Designing a nanobody against the ribosomal silencing factor RsfS

The chemical problem at this site on RsfS, a ribosomal silencing factor from Actinomycetota, was its mixed surface. Leucines and aromatic rings from helices, strands and loops lay beside charged side chains, so a binder had to cover greasy patches without stranding polar groups away from water. All structures and outcomes here come from computational prediction, and real binding may differ.

Target sequence: MRPAPEPVSGAEGAGGLAERIAAIASDRKAEDIRVLEVGDLVGYTDQFVICTGNTERHTKAIHDAIYRELKDEGLMPRRVEGDREARWILMDYLECVIHIFTPEARGYYRLEQLWGEAPARAVD

Starting nanobody: DVQLQESGGGLVQAGGSLRLSCAASGSVDEVKAMGWWRQAPGKEREFVARINRDGEAALADSVKGRFTISIDSAENTLALQMNRLKPEDTAVYYCFAFTLFLYWGQGTQVTVSS

Modelled complex:
């Protein structure tokens, strides 16, 4: 049985993973990348990473890059949904959840407005 | 998979009140938040209110002070109390449930006459 992890200071863990995912998405030309601090609102995760791929093929490519790079580092998502149709792909990495939308799906679902009081930041 | 059924819509005079209800069934244990959207003819859908699993609520500025959102977790029933209704509140109101994805029902019509 592994010992319990030590307490961490600062924003290591979840903050670091979200930034890494955002960087992967940016390298694959994802647009409008946002990180929302949702931990106090939802309770099941600390952060959403939300971004746009301009087509279903592009959202899938962003998904594939994130999946492969994190797998190479020993990280697997708990759950992936929507990757077949790729209009809204969700990747649940426990401490953060990634939402990859086509532009039409992002405008239709308006996920950020749902959590509008969450602190949010843009990532280039 | 969450199924949602709205009720309580209708015609009401300006200044009046209505109470909307939404019954949730299916995978309700996975629901993290519930709430209401509305869509008036010719307009985009507009966020109205959300309530989280712990009971924290958020309301759109346009309805703050007039609408109250609540949830009965024993019945998996969401309510929206709408007071001091205005003609601009006329819309189809959709209940939504958020798990990791977003689900919503068919909507219930609210019409506010002057």
């Amino acid at each position: 049985m592994r010992p319990a992890p030590e307490p961490v200071s600062g924003a290591e863990g979840a903050g670091g993973l979200a930034e890494r995912i955002a960087a992967i998405a940016s390298d694959r030309k994802a647009e409008d990348i946002r990180v929302l601090e949702v931990g106090d609102l939802v309770g099941y995760t600390d952060q959403f990473v939300i971004c746009t791929g301009n087509t279903e093929r592009h959202t899938k490519a962003i998904h594939d890059a994130i999946y492969r790079e994190l797998k190479d580092e020993g990280l697997m998502p708990r759950r992936v949904e929507g990757d077949r149709e790729a209009r809204w792909i969700l990747m649940d990495y426990l401490e953060c959840v990634i939402h990859i939308f086509t532009p039409e799906a992002r405008g239709y679902y308006r996920l950020e407005q749902l959590w509008g009081e969450a602190p949010a930041r843009a990532v280039d | 998979d969450v199924q949602l059924q709205e009720s309580g819509g209708g015609l009401v005079q300006a200044g009046g009140s209505l109470r909307l209800s939404c019954a949730a069934s299916g995978s309700v244990d996975e629901v993290k938040a519930m709430g209401w959207w509305r869509q008036a003819p010719g307009k985009e859908r507009e966020f109205v209110a959300r309530i989280n699993r712990d009971g924290e609520a958020a309301l759109a500025d346009s309805v703050k002070g007039r609408f109250t959102i609540s949830i009965d977790s024993a019945e998996n029933t969401l309510a929206l109390q709408m007071n001091r209704l205005k003609p601009e509140d006329t819309a189809v109101y959709y209940c939504f449930a958020f798990t990791l994805f977003l689900y919503w029902g068919q909507g219930t019509q609210v019409t506010v006459s002057s």

Residues are numbered sequentially along each chain, not by an antibody scheme, and every change refers to the nanobody. Each variant was compared with the working design, the best one up to that point, beginning with the starting nanobody.

1. The first variant was K32L+F101L. K32, in CDR1, had rested against target Y44, and F101, in CDR3, against target E81, W88 and L90. Predicted affinity increased greatly, and this became the working design. L32 touched target V42 as well as Y44, while L101 kept the old ring's partners. Neighboring L100 left target R79 and gained F48 and V97. Better hydrophobic packing was a plausible cause, though neither change could be credited alone.

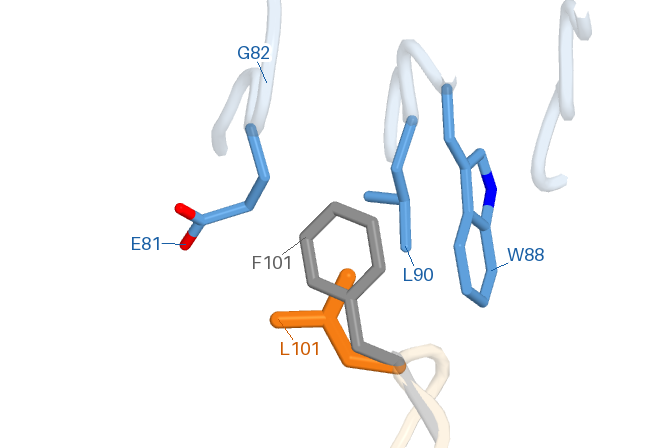
F101L beside target E81, W88 and L90, with the old side chain gray, the new one orange and target residues blue. Dashes in these pictures mark polar contacts in a single prediction; some don't hold up in repeat predictions, and the text doesn't count them.

2. N52T altered a CDR2 asparagine that had hydrogen-bonded to the backbone of target L41. Predicted binding was about the same, and the change was set aside. T52 lacked that bond but leaned on target W115, so a nonpolar contact may have compensated for a polar one.

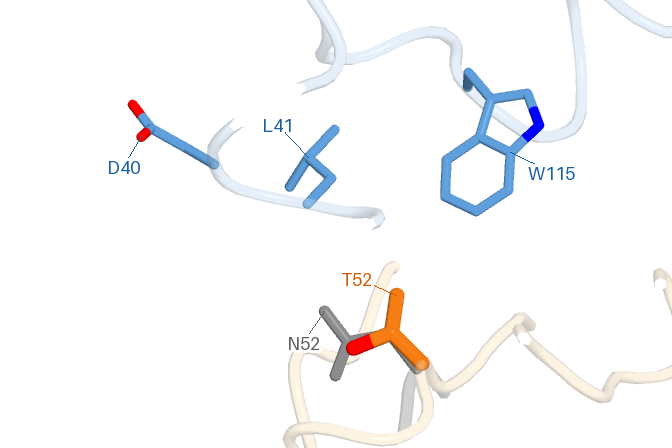
N52T with target D40, L41 and W115.

3. D54L+E56K replaced two acidic CDR2 residues, neither in steady contact with the target. The pair was predicted to improve binding and was kept. The new side chains made no steady contact either, although N52 gained a hydrogen bond to the backbone of target D40. Removing negative charge near that aspartate may have eased repulsion, but the contacts did not establish a cause.

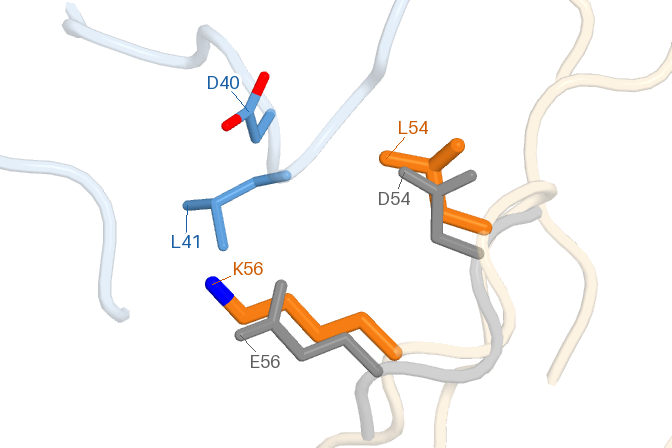
D54L and E56K near target D40 and L41.

4. In L32I+L100V, two leucines gave way to beta-branched residues. L32 had lain against target Y44, and L100, in CDR3, among target Y44, F48, L90 and V97. Predicted binding was much weaker, so both leucines stayed. I32 touched target V42 and Y44, but V100 lost F48 and V97 while picking up R79. The backbone hydrogen bond from nanobody T99 to target R79 also disappeared. Valine was probably too short for this hydrophobic recess, though I32 may have contributed.

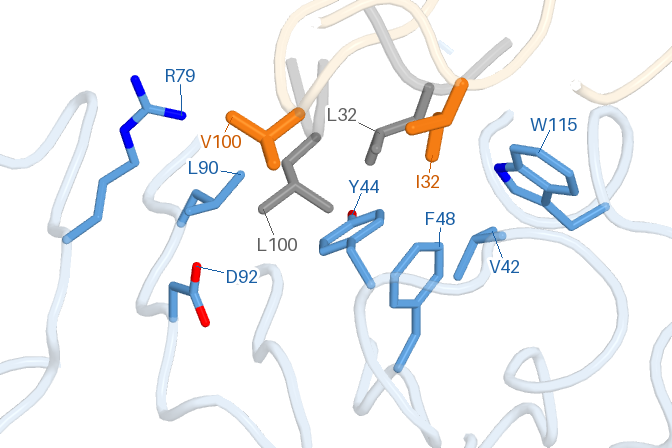
L32I and L100V among target V42, Y44, F48, R79 and L90.

5. Next came D29S+N52T+A57I+F96W. D29 in CDR1 and A57 in CDR2 had no steady partners, N52 bonded to the backbone of target D40 and L41, and F96 in CDR3 touched target L114. The combination was predicted to be advantageous and became the working design. T52 both hydrogen-bonded to and rested on target L41, W96 stayed on L114, and nanobody L54 reached target V42. S29 and I57 had no steady contacts. A closer CDR2 fit may have helped, but N52T had been neutral alone, and the gain could not be assigned to one change.

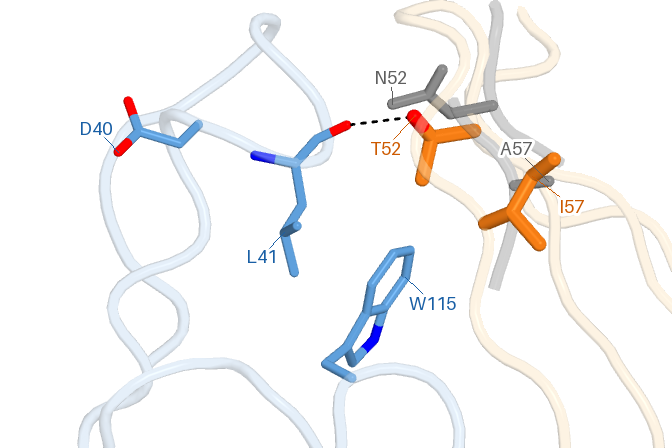
N52T and A57I near target D40, L41 and W115.

6. F98H+L101F changed two CDR3 residues. F98 had sat among target F48, L111 and W115, and L101 against target E81 and L90. Predicted affinity fell sharply, and the variant was dropped. H98 hydrogen-bonded to target W115 and kept L111 but lost F48, while F101 exchanged target L90 for W88. Nanobody L100 also lost contact with target Y44 and F48. The smaller, more polar histidine may have suited this hydrophobic pocket poorly, although its effect was not isolated.

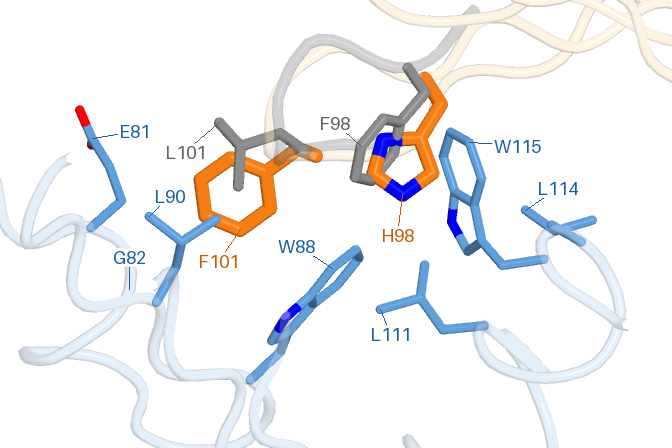
F98H and L101F with target E81, W88, L90, L111 and W115.

7. S29D+L54N+K56R+L101I touched all three CDRs. S29 had no steady partner, L54 now lay on target L41 and V42, K56 on L41, and L101 on target E81 and L90. These changes were predicted to impair binding and were not kept. N54 and R56 each hydrogen-bonded to the backbone of target D40, but position 54 lost its hydrophobic contacts and I101 lost target L90. D29 had no steady partner. Hydrogen bonds must replace those already made with water, so the new ones may not have repaid the lost packing.

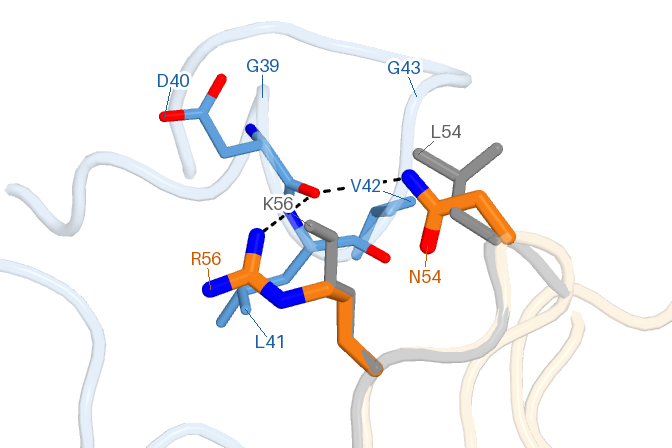
L54N and K56R beside target D40, L41 and V42.

8. K56F+F98L placed a ring in CDR2 and removed one from CDR3. K56 had touched target L41, and F98 target F48, L111 and W115. Predicted binding weakened greatly, leaving the working design as it was. F56 still touched target L41, whereas L98 missed F48. As in variant 6, L100 also lost target F48, and T99 its bond to target R79. The recurrence suggested that a six-membered ring at position 98 helped seat the neighboring loop.

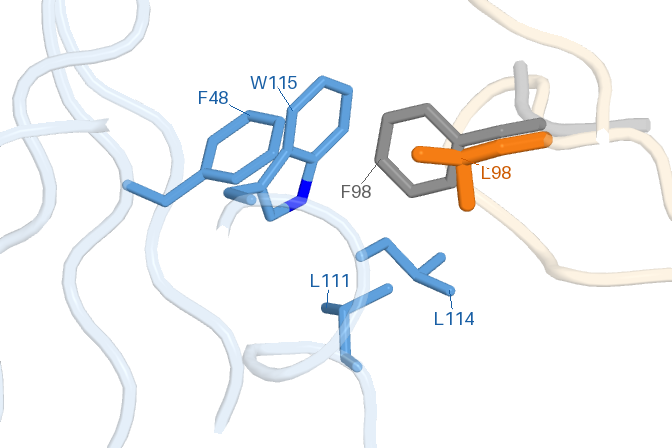
F98L among target F48, L111, L114 and W115.

9. The next pair was R50L+L101F. R50, in CDR2, had formed a salt bridge with target E117, hydrogen-bonded to the L114 backbone and lain against W115. L101 had touched target E81 and L90. The result was predicted to be very damaging and was discarded. L50 only grazed target L114, while F101 kept both leucine contacts and added target W88. Losing the arginine was the likelier cause, since leucine could supply neither its charge nor its hydrogen bond.

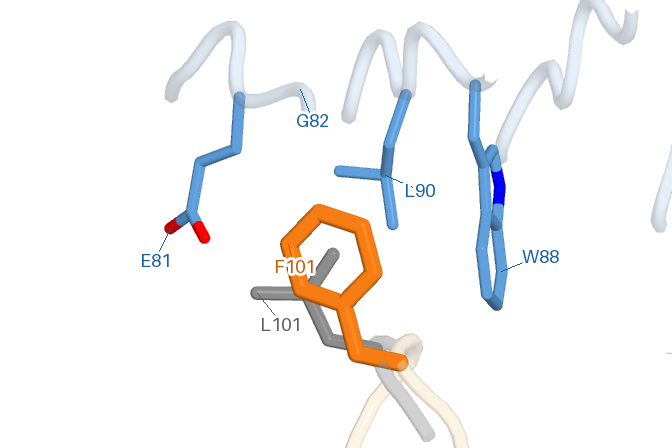
L101F beside target E81, W88 and L90.

10. L102E put an acid in place of a CDR3 leucine that had nestled against target W88 and L114. Predicted affinity decreased steeply, and L102 was retained. E102 hardly reached either partner, and nearby F98 lost target L111. This single change showed that the position mattered, probably because a carboxylate is costly to remove from water and gains little among nonpolar side chains.

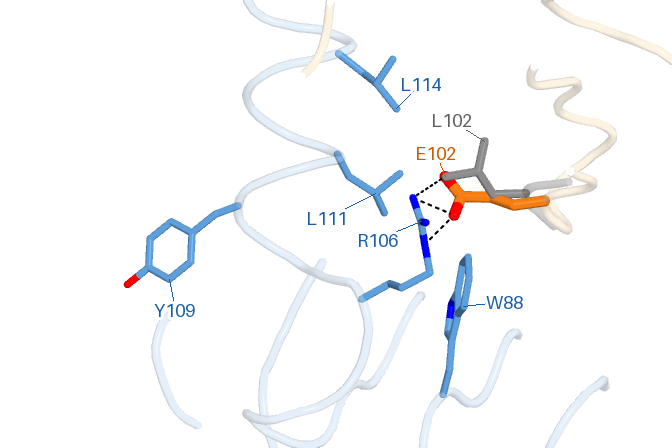
L102E with target W88, Y109, L111 and L114.

11. L101Y introduced a tyrosine where leucine had contacted target E81 and L90. It was predicted to be tolerated, with no clear gain, and was not adopted. Y101 kept both partners and added target W88. There was apparently room for a ring here, which made L101F a less likely culprit in variants 6 and 9 and cautioned against crediting F101L for variant 1.

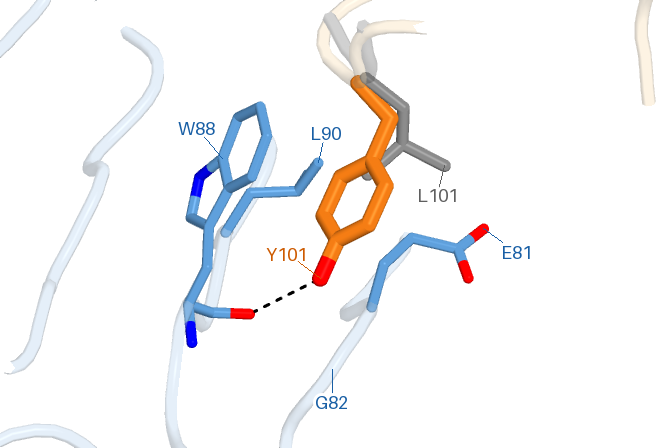
L101Y against target E81, W88 and L90.

12. L32V+R50Q+K56M+F98L altered four contacting residues. L32 had touched target Y44, K56 target L41, and F98 target F48, L111 and W115, while R50 engaged target L114, W115 and E117. Predicted binding was far weaker, and the working design stood. The variant could not be placed reliably on the target, so its contacts offered no explanation. Losing both the charge at 50 and the ring at 98 was consistent with earlier setbacks.

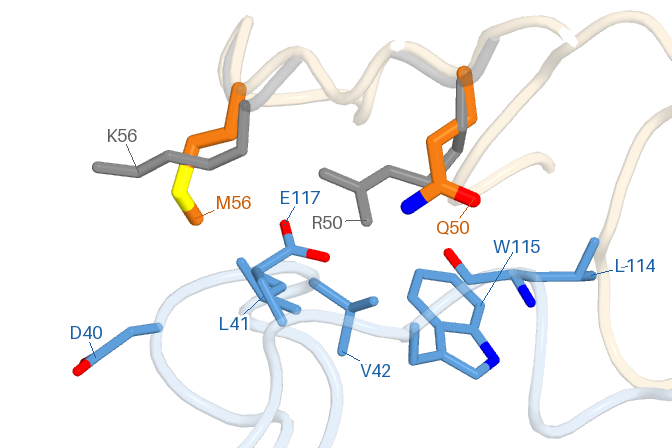
R50Q and K56M, with the variant laid onto the earlier design's pose, near target L41, L114, W115 and E117.

13. A58G+F98Y trimmed a CDR2 alanine that only brushed target E117 and added a hydroxyl to the ring lying among target F48, L111 and W115. Predicted affinity was essentially unchanged, and neither change was carried forward. G58 remained at the fringe. Y98 preserved the ring's contacts and hydrogen-bonded to target H99, although L100 lost target F48. The pocket seemed to accept a polar tip when the six-membered ring remained and the hydroxyl found a partner.

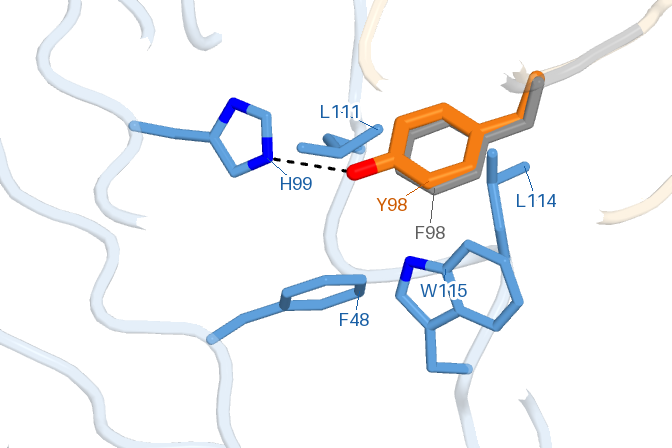
F98Y with target F48, H99, L111 and W115.

14. R50T+L100F shortened one side chain and enlarged another. R50 had engaged target L114, W115 and E117, and L100 target Y44, F48, L90, D92 and V97. The pair was predicted to impair binding severely and was rejected. No dependable binding arrangement emerged. Threonine could not form the salt bridge, and phenylalanine may have crowded the recess, but neither explanation could be checked against contacts.

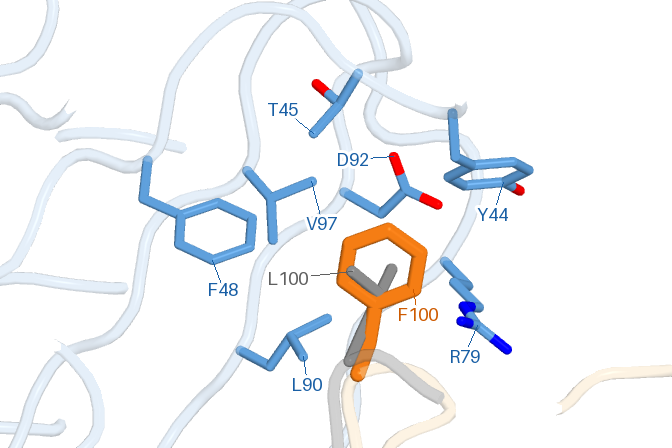
L100F among target Y44, F48, L90, D92 and V97.

15. W96M replaced the CDR3 tryptophan resting on target L114. Predicted binding was stronger, and M96 entered the working design. It kept the L114 contact, while nanobody W37, R50 and T52 gained contacts with target R110, L114 and W115, respectively. Framework R45 lost a hydrogen bond to the target Y108 backbone but was no longer close to the like-charged target R110. The slimmer, flexible methionine probably let its neighbors settle more comfortably.

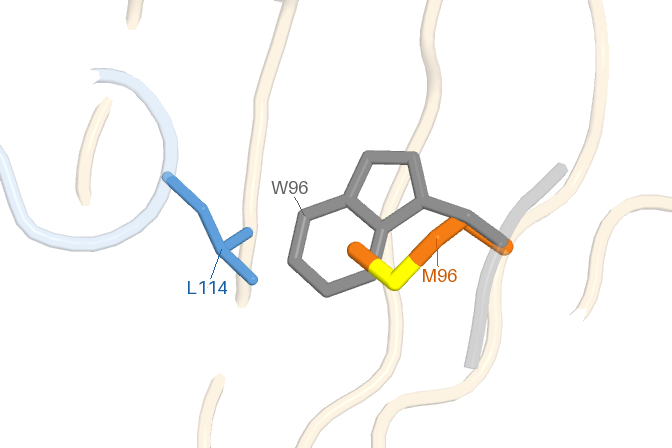
W96M beside target L114.

16. In L32E+R50K+L54F+T99I, the old L32 had covered target V42 and Y44, and L54 target V42. R50 had engaged target L114, W115 and E117, and the T99 backbone had bonded to target R79. Predicted affinity dropped greatly, and the variant was not kept. E32 retained its partners and bonded to the target G43 backbone. K50 kept the salt bridge and hydrogen bond, F54 spread across target L41, V42 and G43, and the I99 backbone bonded to target Y44 instead. Meanwhile T52 lost target L41, and L100 lost target F48. Charge on a hydrophobic patch or shifted loops could have been responsible, but the contacts did not single out a cause.

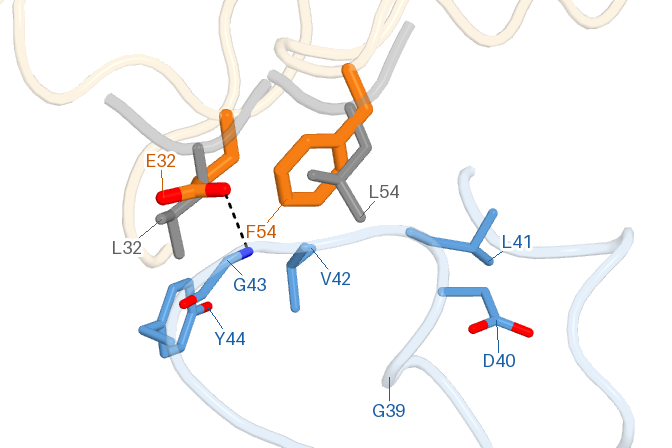
L32E and L54F along target L41, V42, G43 and Y44.

The best design overall was variant 15, carrying D29S+K32L+N52T+D54L+E56K+A57I+F96M+F101L relative to the start. Its predicted binding was much stronger than the starting nanobody's, and its interface was modelled with confidence.

Final nanobody: DVQLQESGGGLVQAGGSLRLSCAASGSVSEVLAMGWWRQAPGKEREFVARITRLGKIALADSVKGRFTISIDSAENTLALQMNRLKPEDTAVYYCMAFTLLLYWGQGTQVTVSS

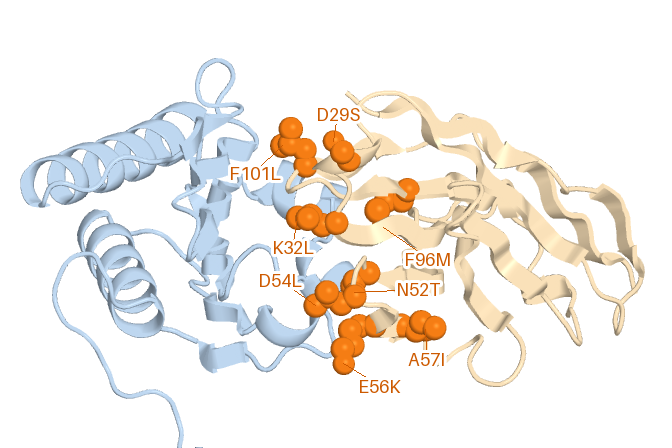
The final complex, with the target pale blue, the nanobody pale orange and side chains that differ from the start as orange spheres.

The predictions favored a hydrophobic CDR3 with well-matched side chains: phenylalanine or tyrosine at 98 against target F48, L111 and W115, leucine at 100 reaching target F48 and V97, and leucine at 102 beside target W88. Methionine suited position 96 better than tryptophan, while 101 accepted leucine or tyrosine.

Around this core, they favored leucines at 32 and 54 on the target's V42 and Y44 patch, no acids at 54 and 56, and arginine at 50 engaging target E117 and the L114 backbone. Nanobody framework residues W37, E44, R45 and F47 completed the interface around target R110, Q113 and L114.

The clearest thing to avoid was an acid at 102. Every replacement of R50 or L100, and histidine or leucine at 98, also accompanied large predicted losses, though always alongside other changes. Added hydrogen bonds did not make up for lost hydrophobic packing in these predictions.